Q: The target is a phage gp6-like head-tail connector protein from Bacillales.

Its sequence: MKPEEVPVEMLEDFKARMRIFHKTEDKNLRRLLSSSYAAVQSTCGKFDIKNNIEGEELVFERARYAYYDSVEFFEPNFVRRLHAFGMSLVVLEDETV

The starting nanobody: QVQLVESGGGLVQAGGSLRLSCAASGFTSSIPAAHWYRQAPGKEREWVAAIIIRKGTTHYADSVKGRFTISRDNAKNTVYLQMNSLKPEDTAVYYCNVISLPGGEGFEDYWGQGTQVTVSS

Computed backbone of the complex, before any changes:
Amino acid sequence: MKPEEVPVEMLEDFKARMRIFHKTEDKNLRRLLSSSYAAVQSTCGKFDIKNNIEGEELVFERARYAYYDSVEFFEPNFVRRLHAFGMSLVVLEDETV
Amino acid sequence: QVQLVESGGGLVQAGGSLRLSCAASGFTSSIPAAHWYRQAPGKEREWVAAIIIRKGTTHYADSVKGRFTISRDNAKNTVYLQMNSLKPEDTAVYYCNVISLPGGEGFEDYWGQGTQVTVSS
Repeated sequence: MKPEEVPVEMLEDFKARMRIFHKTEDKNLRRLLSSSYAAVQSTCGKFDIKNNIEGEELVFERARYAYYDSVEFFEPNFVRRLHAFGMSLVVLEDETV
Repeated sequence: QVQLVESGGGLVQAGGSLRLSCAASGFTSSIPAAHWYRQAPGKEREWVAAIIIRKGTTHYADSVKGRFTISRDNAKNTVYLQMNSLKPEDTAVYYCNVISLPGGEGFEDYWGQGTQVTVSS
């Protein structure tokens, strides 16, 4: 997903979670969401963010860490949730075979 | 043991200036971000300003842009709000909000008890 492809609903949900009330960073926020989605998929496996509540939560938390210039702490702090989410994606793939 | 103490409020005439301070203590890790909020009697608390401390980037509500400046002194663990060209509508209790990353999963949100700012016409 390229930054320009981030849905407006996803951007607005993230801004509400972050309590960001201005538009001056919208391009940067789209970039953080896009890169965080790619990073979570690289760690956990591919998923459709529209259909995965935990996946979206992980993407938003990574983007929050990146926004606060703290991204190096994300994976250590979320190791259990990243592992559990990745395992859930493997189970779903088996069910489709 | 985490404490946020706001100070610097008071009574000032319209057009005047005040500098608010938010002294943070008891934090075991750095403070990545801070905000100022305000609440007038009978109204909802509203956001005023934000600073991302590591980057030094700042953001302001439209109602205060050009009049207020948020800043920090990392050595003192203190965040400031310089308020210039004050108006009666700026009258409120001003609250410091600090974002901390203590350990474990993610950021924690802390609030001070507030400092009263009263701007007379």

A: Every structure and binding outcome here is a computed prediction, not a measurement.

Q: With each chain numbered sequentially, what does the nanobody edit S30I do in CDR1?

A: Predicted binding is about the same, so the starting design remains the current lead. Serine has no lasting contact, while isoleucine rests against target F73, without evident benefit.

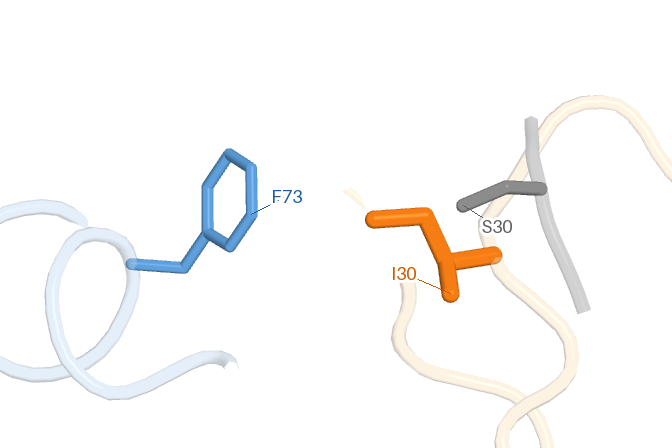
S30I beside target F73, with the old side chain gray, the new one orange and target residues blue. The close-ups each come from a single predicted structure, whose polar contacts are dashed; only those that persist from model to model count as bonds in the text.

Q: What about I52L in CDR2, with G104T and G106W in CDR3?

A: The design ranks level with the current lead and is set aside. Leucine covers target Y67 and Y68 as isoleucine does, and threonine keeps the backbone hydrogen bond to target N77. Tryptophan only grazes target Y65, whose hydrogen bond shifts from the binder backbone at 106 to that at E105.

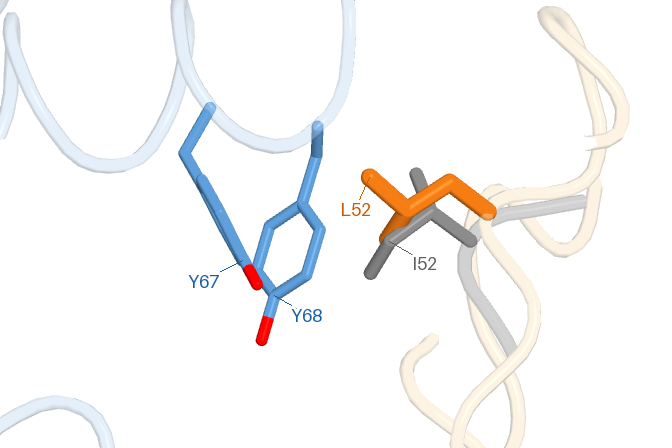
I52L beside target Y67 and Y68.

Q: How does K55Y in CDR2 fare with N97S and L101M in CDR3?

A: It is a predicted loss. In the current lead, K55 lies against target D69, N97 brushes target R19, and L101 contacts target Y65 and F73. The variant cannot be placed reliably, so its contacts offer no explanation.

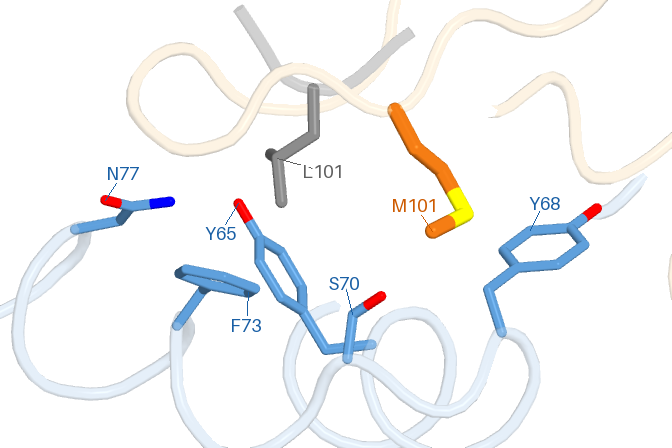
L101M near target Y65 and F73.

Q: And R54D alone, in CDR2?

A: Predicted binding is weaker. Arginine lies along target D69, hydrogen-bonds to its backbone and forms a salt bridge with target E72. The new arrangement is uncertain, but those two acidic residues would plausibly repel aspartate.

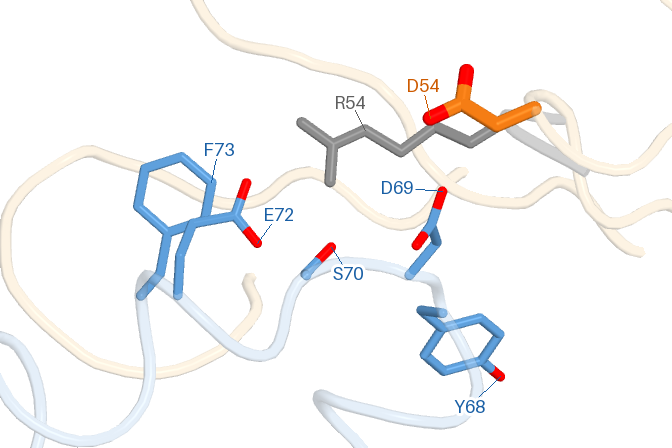
R54D near target D69 and E72.

Q: What happens with R54Y instead?

A: The ranking hardly moves, and arginine stays. Tyrosine still leans on target D69 but lacks the salt bridge and hydrogen bond. This suggests that a positive charge is dispensable here, and that aspartate suffers from its negative charge or shorter reach.

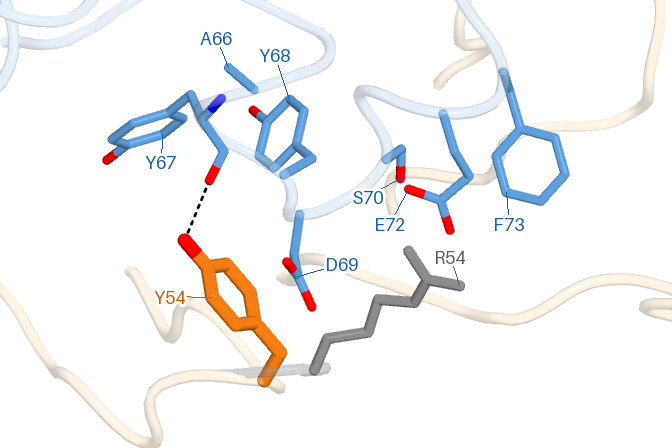
R54Y with target D69 and E72.

Q: What comes of editing all three CDRs, with A33Y, R54N and D109G?

A: A large predicted loss follows. Beforehand, A33 touches target Y68, while R54 and D109 form salt bridges with target E72 and R19 respectively. Crowding at 33 and missing charge pairs could both matter, but there is no dependable structure to check.

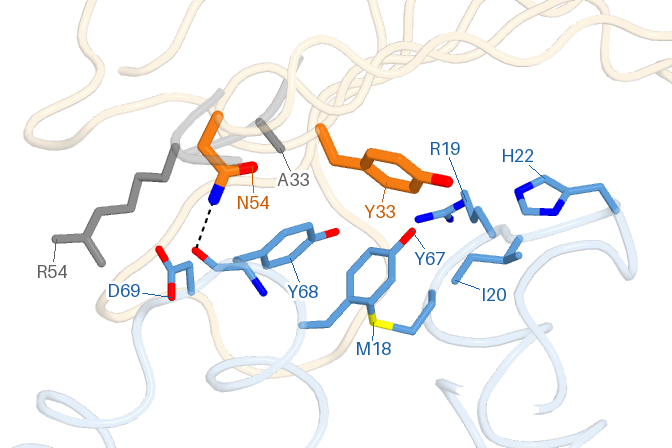
R54N and A33Y near target Y67, Y68 and D69.

Q: How about I99P and L101Y in CDR3?

A: The pair ranks far lower. The original aliphatic side chains meet target rings, I99 at Y68 and L101 at Y65 and F73. Proline may distort the loop, or tyrosine may fit poorly, though the variant's placement is unresolved.

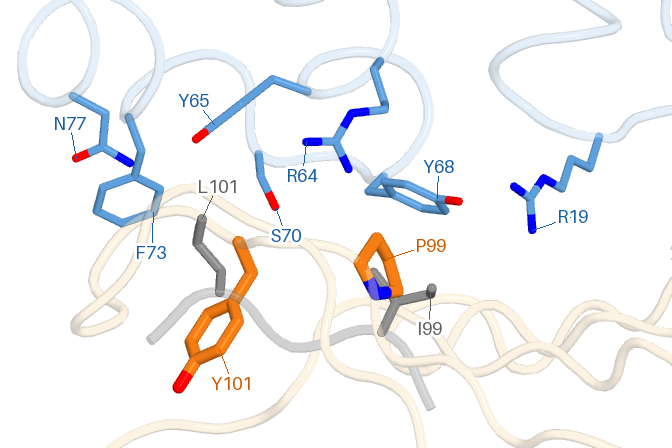
L101Y and I99P near target Y65, Y68 and F73.

Q: What does E105V do in the same loop?

A: Predicted binding is essentially unchanged, and the edit is dropped. Glutamate contacts target F78 and forms a salt bridge with target R81, whereas valine makes a backbone hydrogen bond to target Y65. That charge pair therefore seems replaceable.

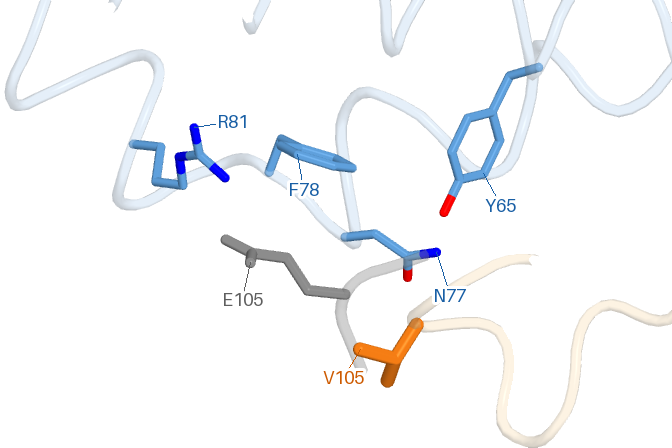
E105V among target Y65, F78 and R81.

Q: And P32V, in CDR1?

A: This is a predicted gain, and the variant becomes the current lead. Both residues sit against target Y68, and the binder's framework W47 adds a contact with target H22. Replacing rigid proline may let the loop settle better while keeping a small nonpolar group by the ring.

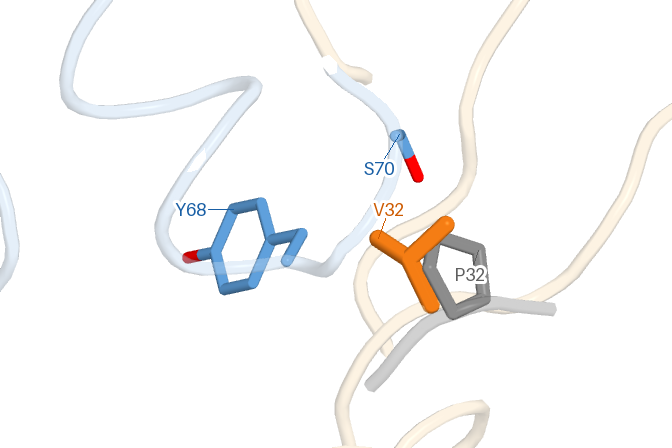
P32V beside target Y68 and S70.

Q: What follows from P102S and G103I in CDR3?

A: Predicted binding is much stronger, and both edits join V32 in the current lead. Proline only skims target N77, but serine hydrogen-bonds to it through the backbone. Where glycine has no stable partner, isoleucine covers target F73 and P76, a nonpolar patch suited to a branched hydrocarbon. Elsewhere, binder K55 gains a hydrogen bond to the backbone of target Y67, and binder I99 leaves target Y68. Neither edit can be credited separately.

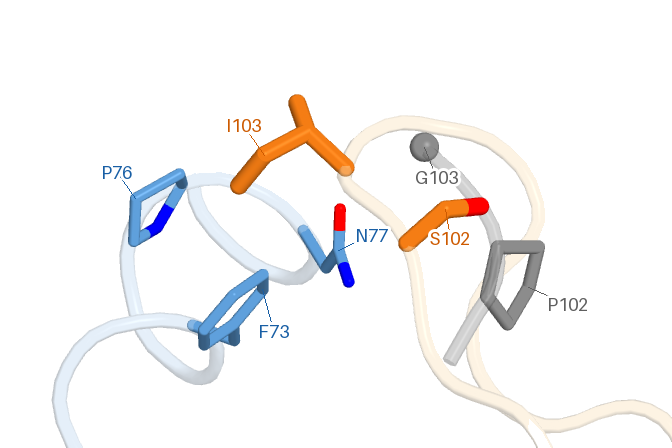
G103I and P102S beside target F73, P76 and N77.

Q: How do V32I in CDR1 and G106S in CDR3 compare with that design?

A: They rank far lower. Isoleucine retains the contact with target Y68, while serine loses glycine's light touch on target Y65 and N77. Binder I103 also slips off target P76. Added bulk at either site might shift the loops, but these modest changes do not fully explain the drop.

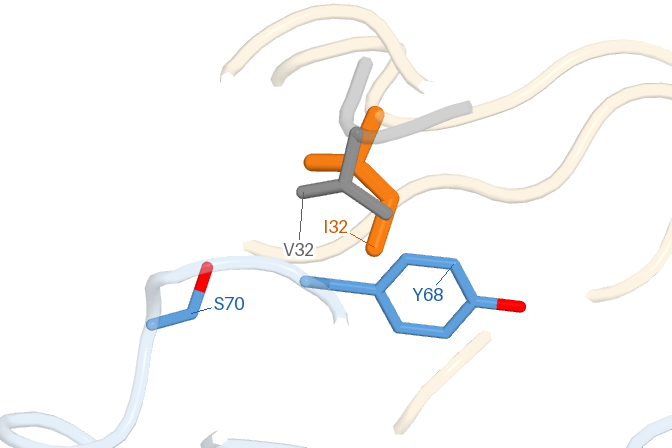
V32I next to target Y68 and S70.

Q: What about K55R in CDR2?

A: It makes no appreciable predicted difference, so lysine stays. Both positive side chains form a salt bridge with target E25 and a hydrogen bond to the backbone of target Y67.

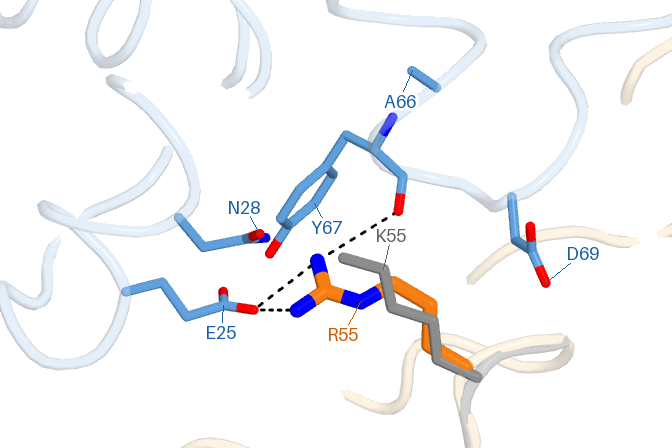
K55R near target E25 and Y67.

Q: How does a round of V32F in CDR1 with L101W and F107N in CDR3 turn out?

A: Predicted binding is much weaker. Residue 32 moves from target Y68 to S70 and F73. W101 hydrogen-bonds to target Y65 but trades target F73 for Y68. Asparagine keeps none of F107's contacts with target R64, Y65 and Y68. Losing that ring is a plausible cause, though the edits are not separated.

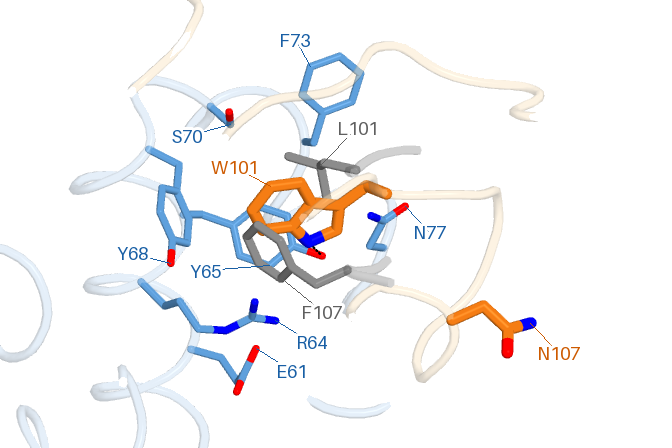
L101W and F107N among target R64, Y65, Y68 and F73.

Q: And I52M and R54P in CDR2, plus G106S in CDR3?

A: The predicted loss is large. Methionine still meets target Y67 and Y68. Proline touches target D69 without arginine's hydrogen bond or salt bridge, and S106 again has no lasting partner. Since R54Y gives up those same bonds harmlessly, backbone strain from proline or the recurring G106S seems a likelier cause.

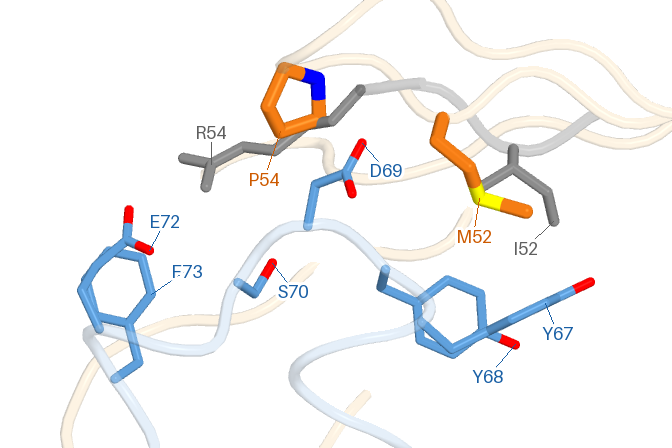
R54P and I52M near target Y67, Y68, D69 and E72.

Q: What does V32A do in CDR1?

A: It ranks about even, and valine is retained. Alanine also reaches target Y68, which suggests that the predicted gain from P32V owes more to removing proline than to valine's particular shape.

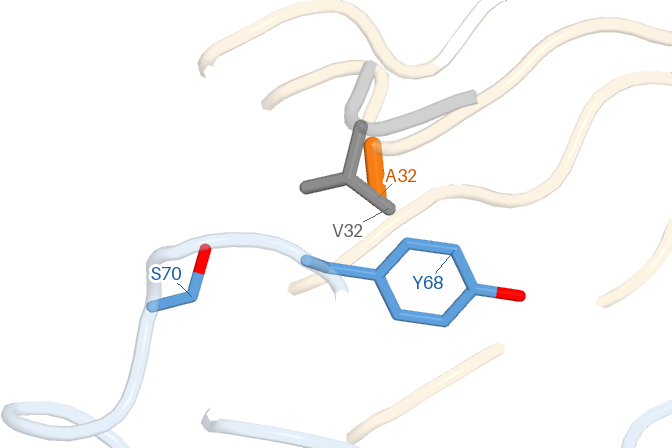
V32A beside target Y68 and S70.

Q: What about N97W, G104S and F107Y, all in CDR3?

A: Together they rank much lower. Tryptophan makes fuller contact with target R19 than asparagine does, but binder D109 loses its salt bridge to that arginine. S104 gives up the backbone hydrogen bond to target N77, and Y107 keeps target R64 while losing Y65 and Y68. Any of these could contribute.

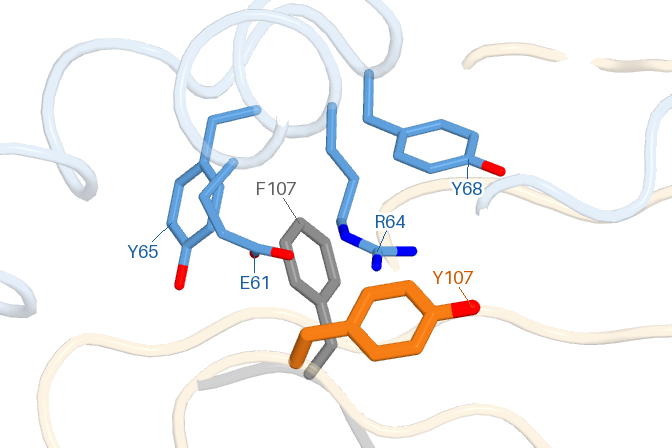
F107Y among target R64, Y65 and Y68.

Q: How do G104E and D109P fare in that loop?

A: They weaken predicted binding sharply. Neither new residue holds a contact, so the hydrogen bond to target N77 and the salt bridge to target R19 disappear. Binder I103 also leaves target F73. Removing flexible glycine while adding proline may reshape CDR3.

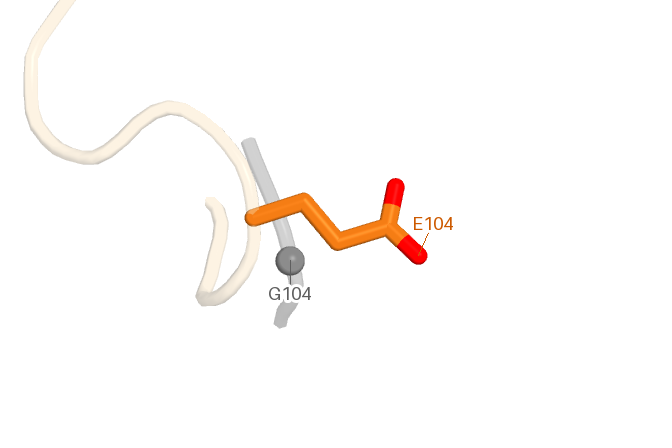
G104E, with the old binder laid onto the new pose and no target residue close enough to draw.

Q: And the CDR3 combination L101W, I103Y and G104T?

A: It brings a large predicted loss. Tryptophan keeps target Y65 and F73 and adds a hydrogen bond to Y65. However, Y103 abandons target F73 and P76 for N77, and T104 loses its bond to N77. G104T keeps that bond in an earlier round, so its effect seems to depend on the surrounding loop.

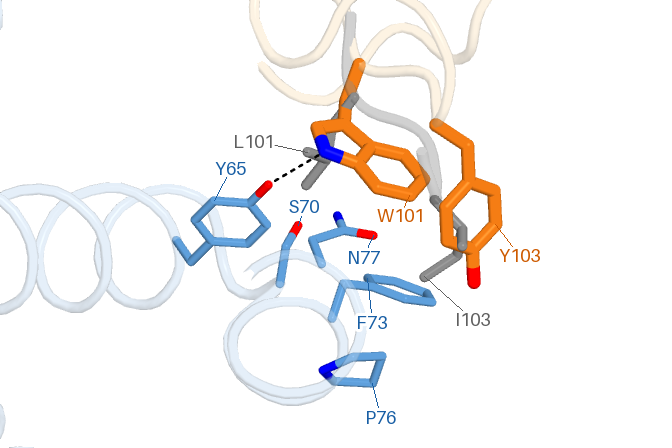
L101W and I103Y near target Y65, F73, P76 and N77.

Q: What happens with S30I in CDR1 and K55R and T57S in CDR2?

A: Predicted binding is stronger, and all three enter the current lead. I30 gains a contact with target F73. R55 keeps lysine's bonds to target E25 and Y67 and adds a salt bridge with target D69. S57 just brushes target E25, where threonine has no steady contact. S30I and K55R are each neutral alone in earlier rounds, so the gain may come from T57S or from the combination.

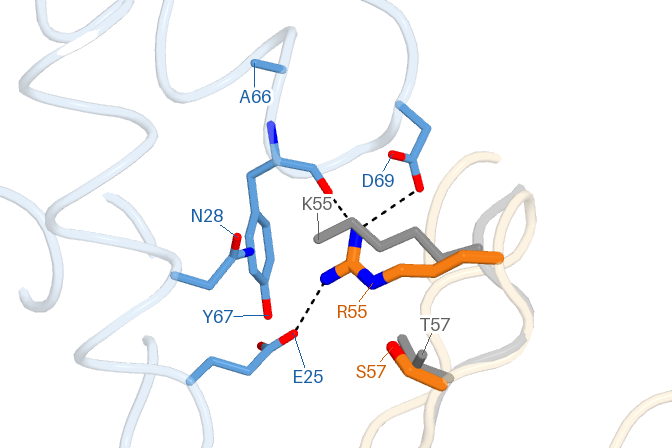
K55R and T57S near target E25, Y67 and D69.

Q: Which design ranks highest overall?

A: That one, carrying S30I, P32V, K55R, T57S, P102S and G103I. It ranks far above the start, and its interface is predicted with confidence.

Its sequence: QVQLVESGGGLVQAGGSLRLSCAASGFTSIIVAAHWYRQAPGKEREWVAAIIIRRGSTHYADSVKGRFTISRDNAKNTVYLQMNSLKPEDTAVYYCNVISLSIGEGFEDYWGQGTQVTVSS

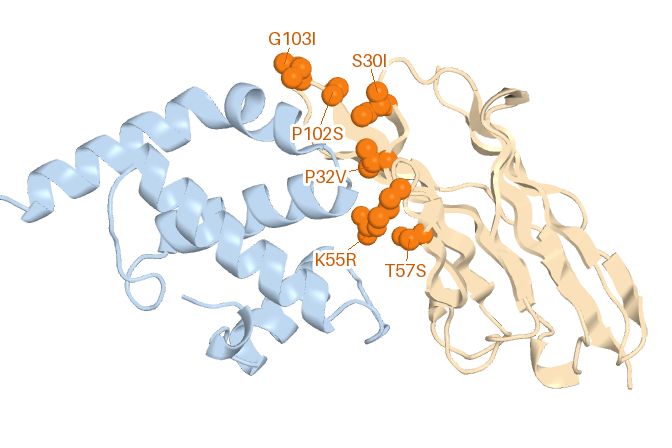
The whole final complex, with the target pale blue, the binder pale orange and side chains that differ from the start as orange spheres.

Q: What does this target want from a binder?

A: The predictions favor nonpolar side chains against the target's rings. That means small residues at binder 32 and 33 by target Y68, isoleucine or leucine at 52 by target Y67 and Y68, and aliphatic I30, L101 and I103 around target F73. Binder F107 spans target R64, Y65 and Y68, while framework W47 meets target F21 and H22.

Around these, they favor matched polar groups: binder R55 between target E25 and D69, H59 hydrogen-bonding to target T24 and E25, D109 paired with target R19, and the backbones of S102 and G104 bonded to target N77. Binder position 54 accepts arginine or tyrosine.

They disfavor aspartate at binder 54 and proline at 32. More tentatively, because these edits come in groups, they argue against proline at 54, 99 or 109, large aromatics at 32, 33, 101 or 103, serine at 106, and replacing F107, D109 or, once I103 is present, G104.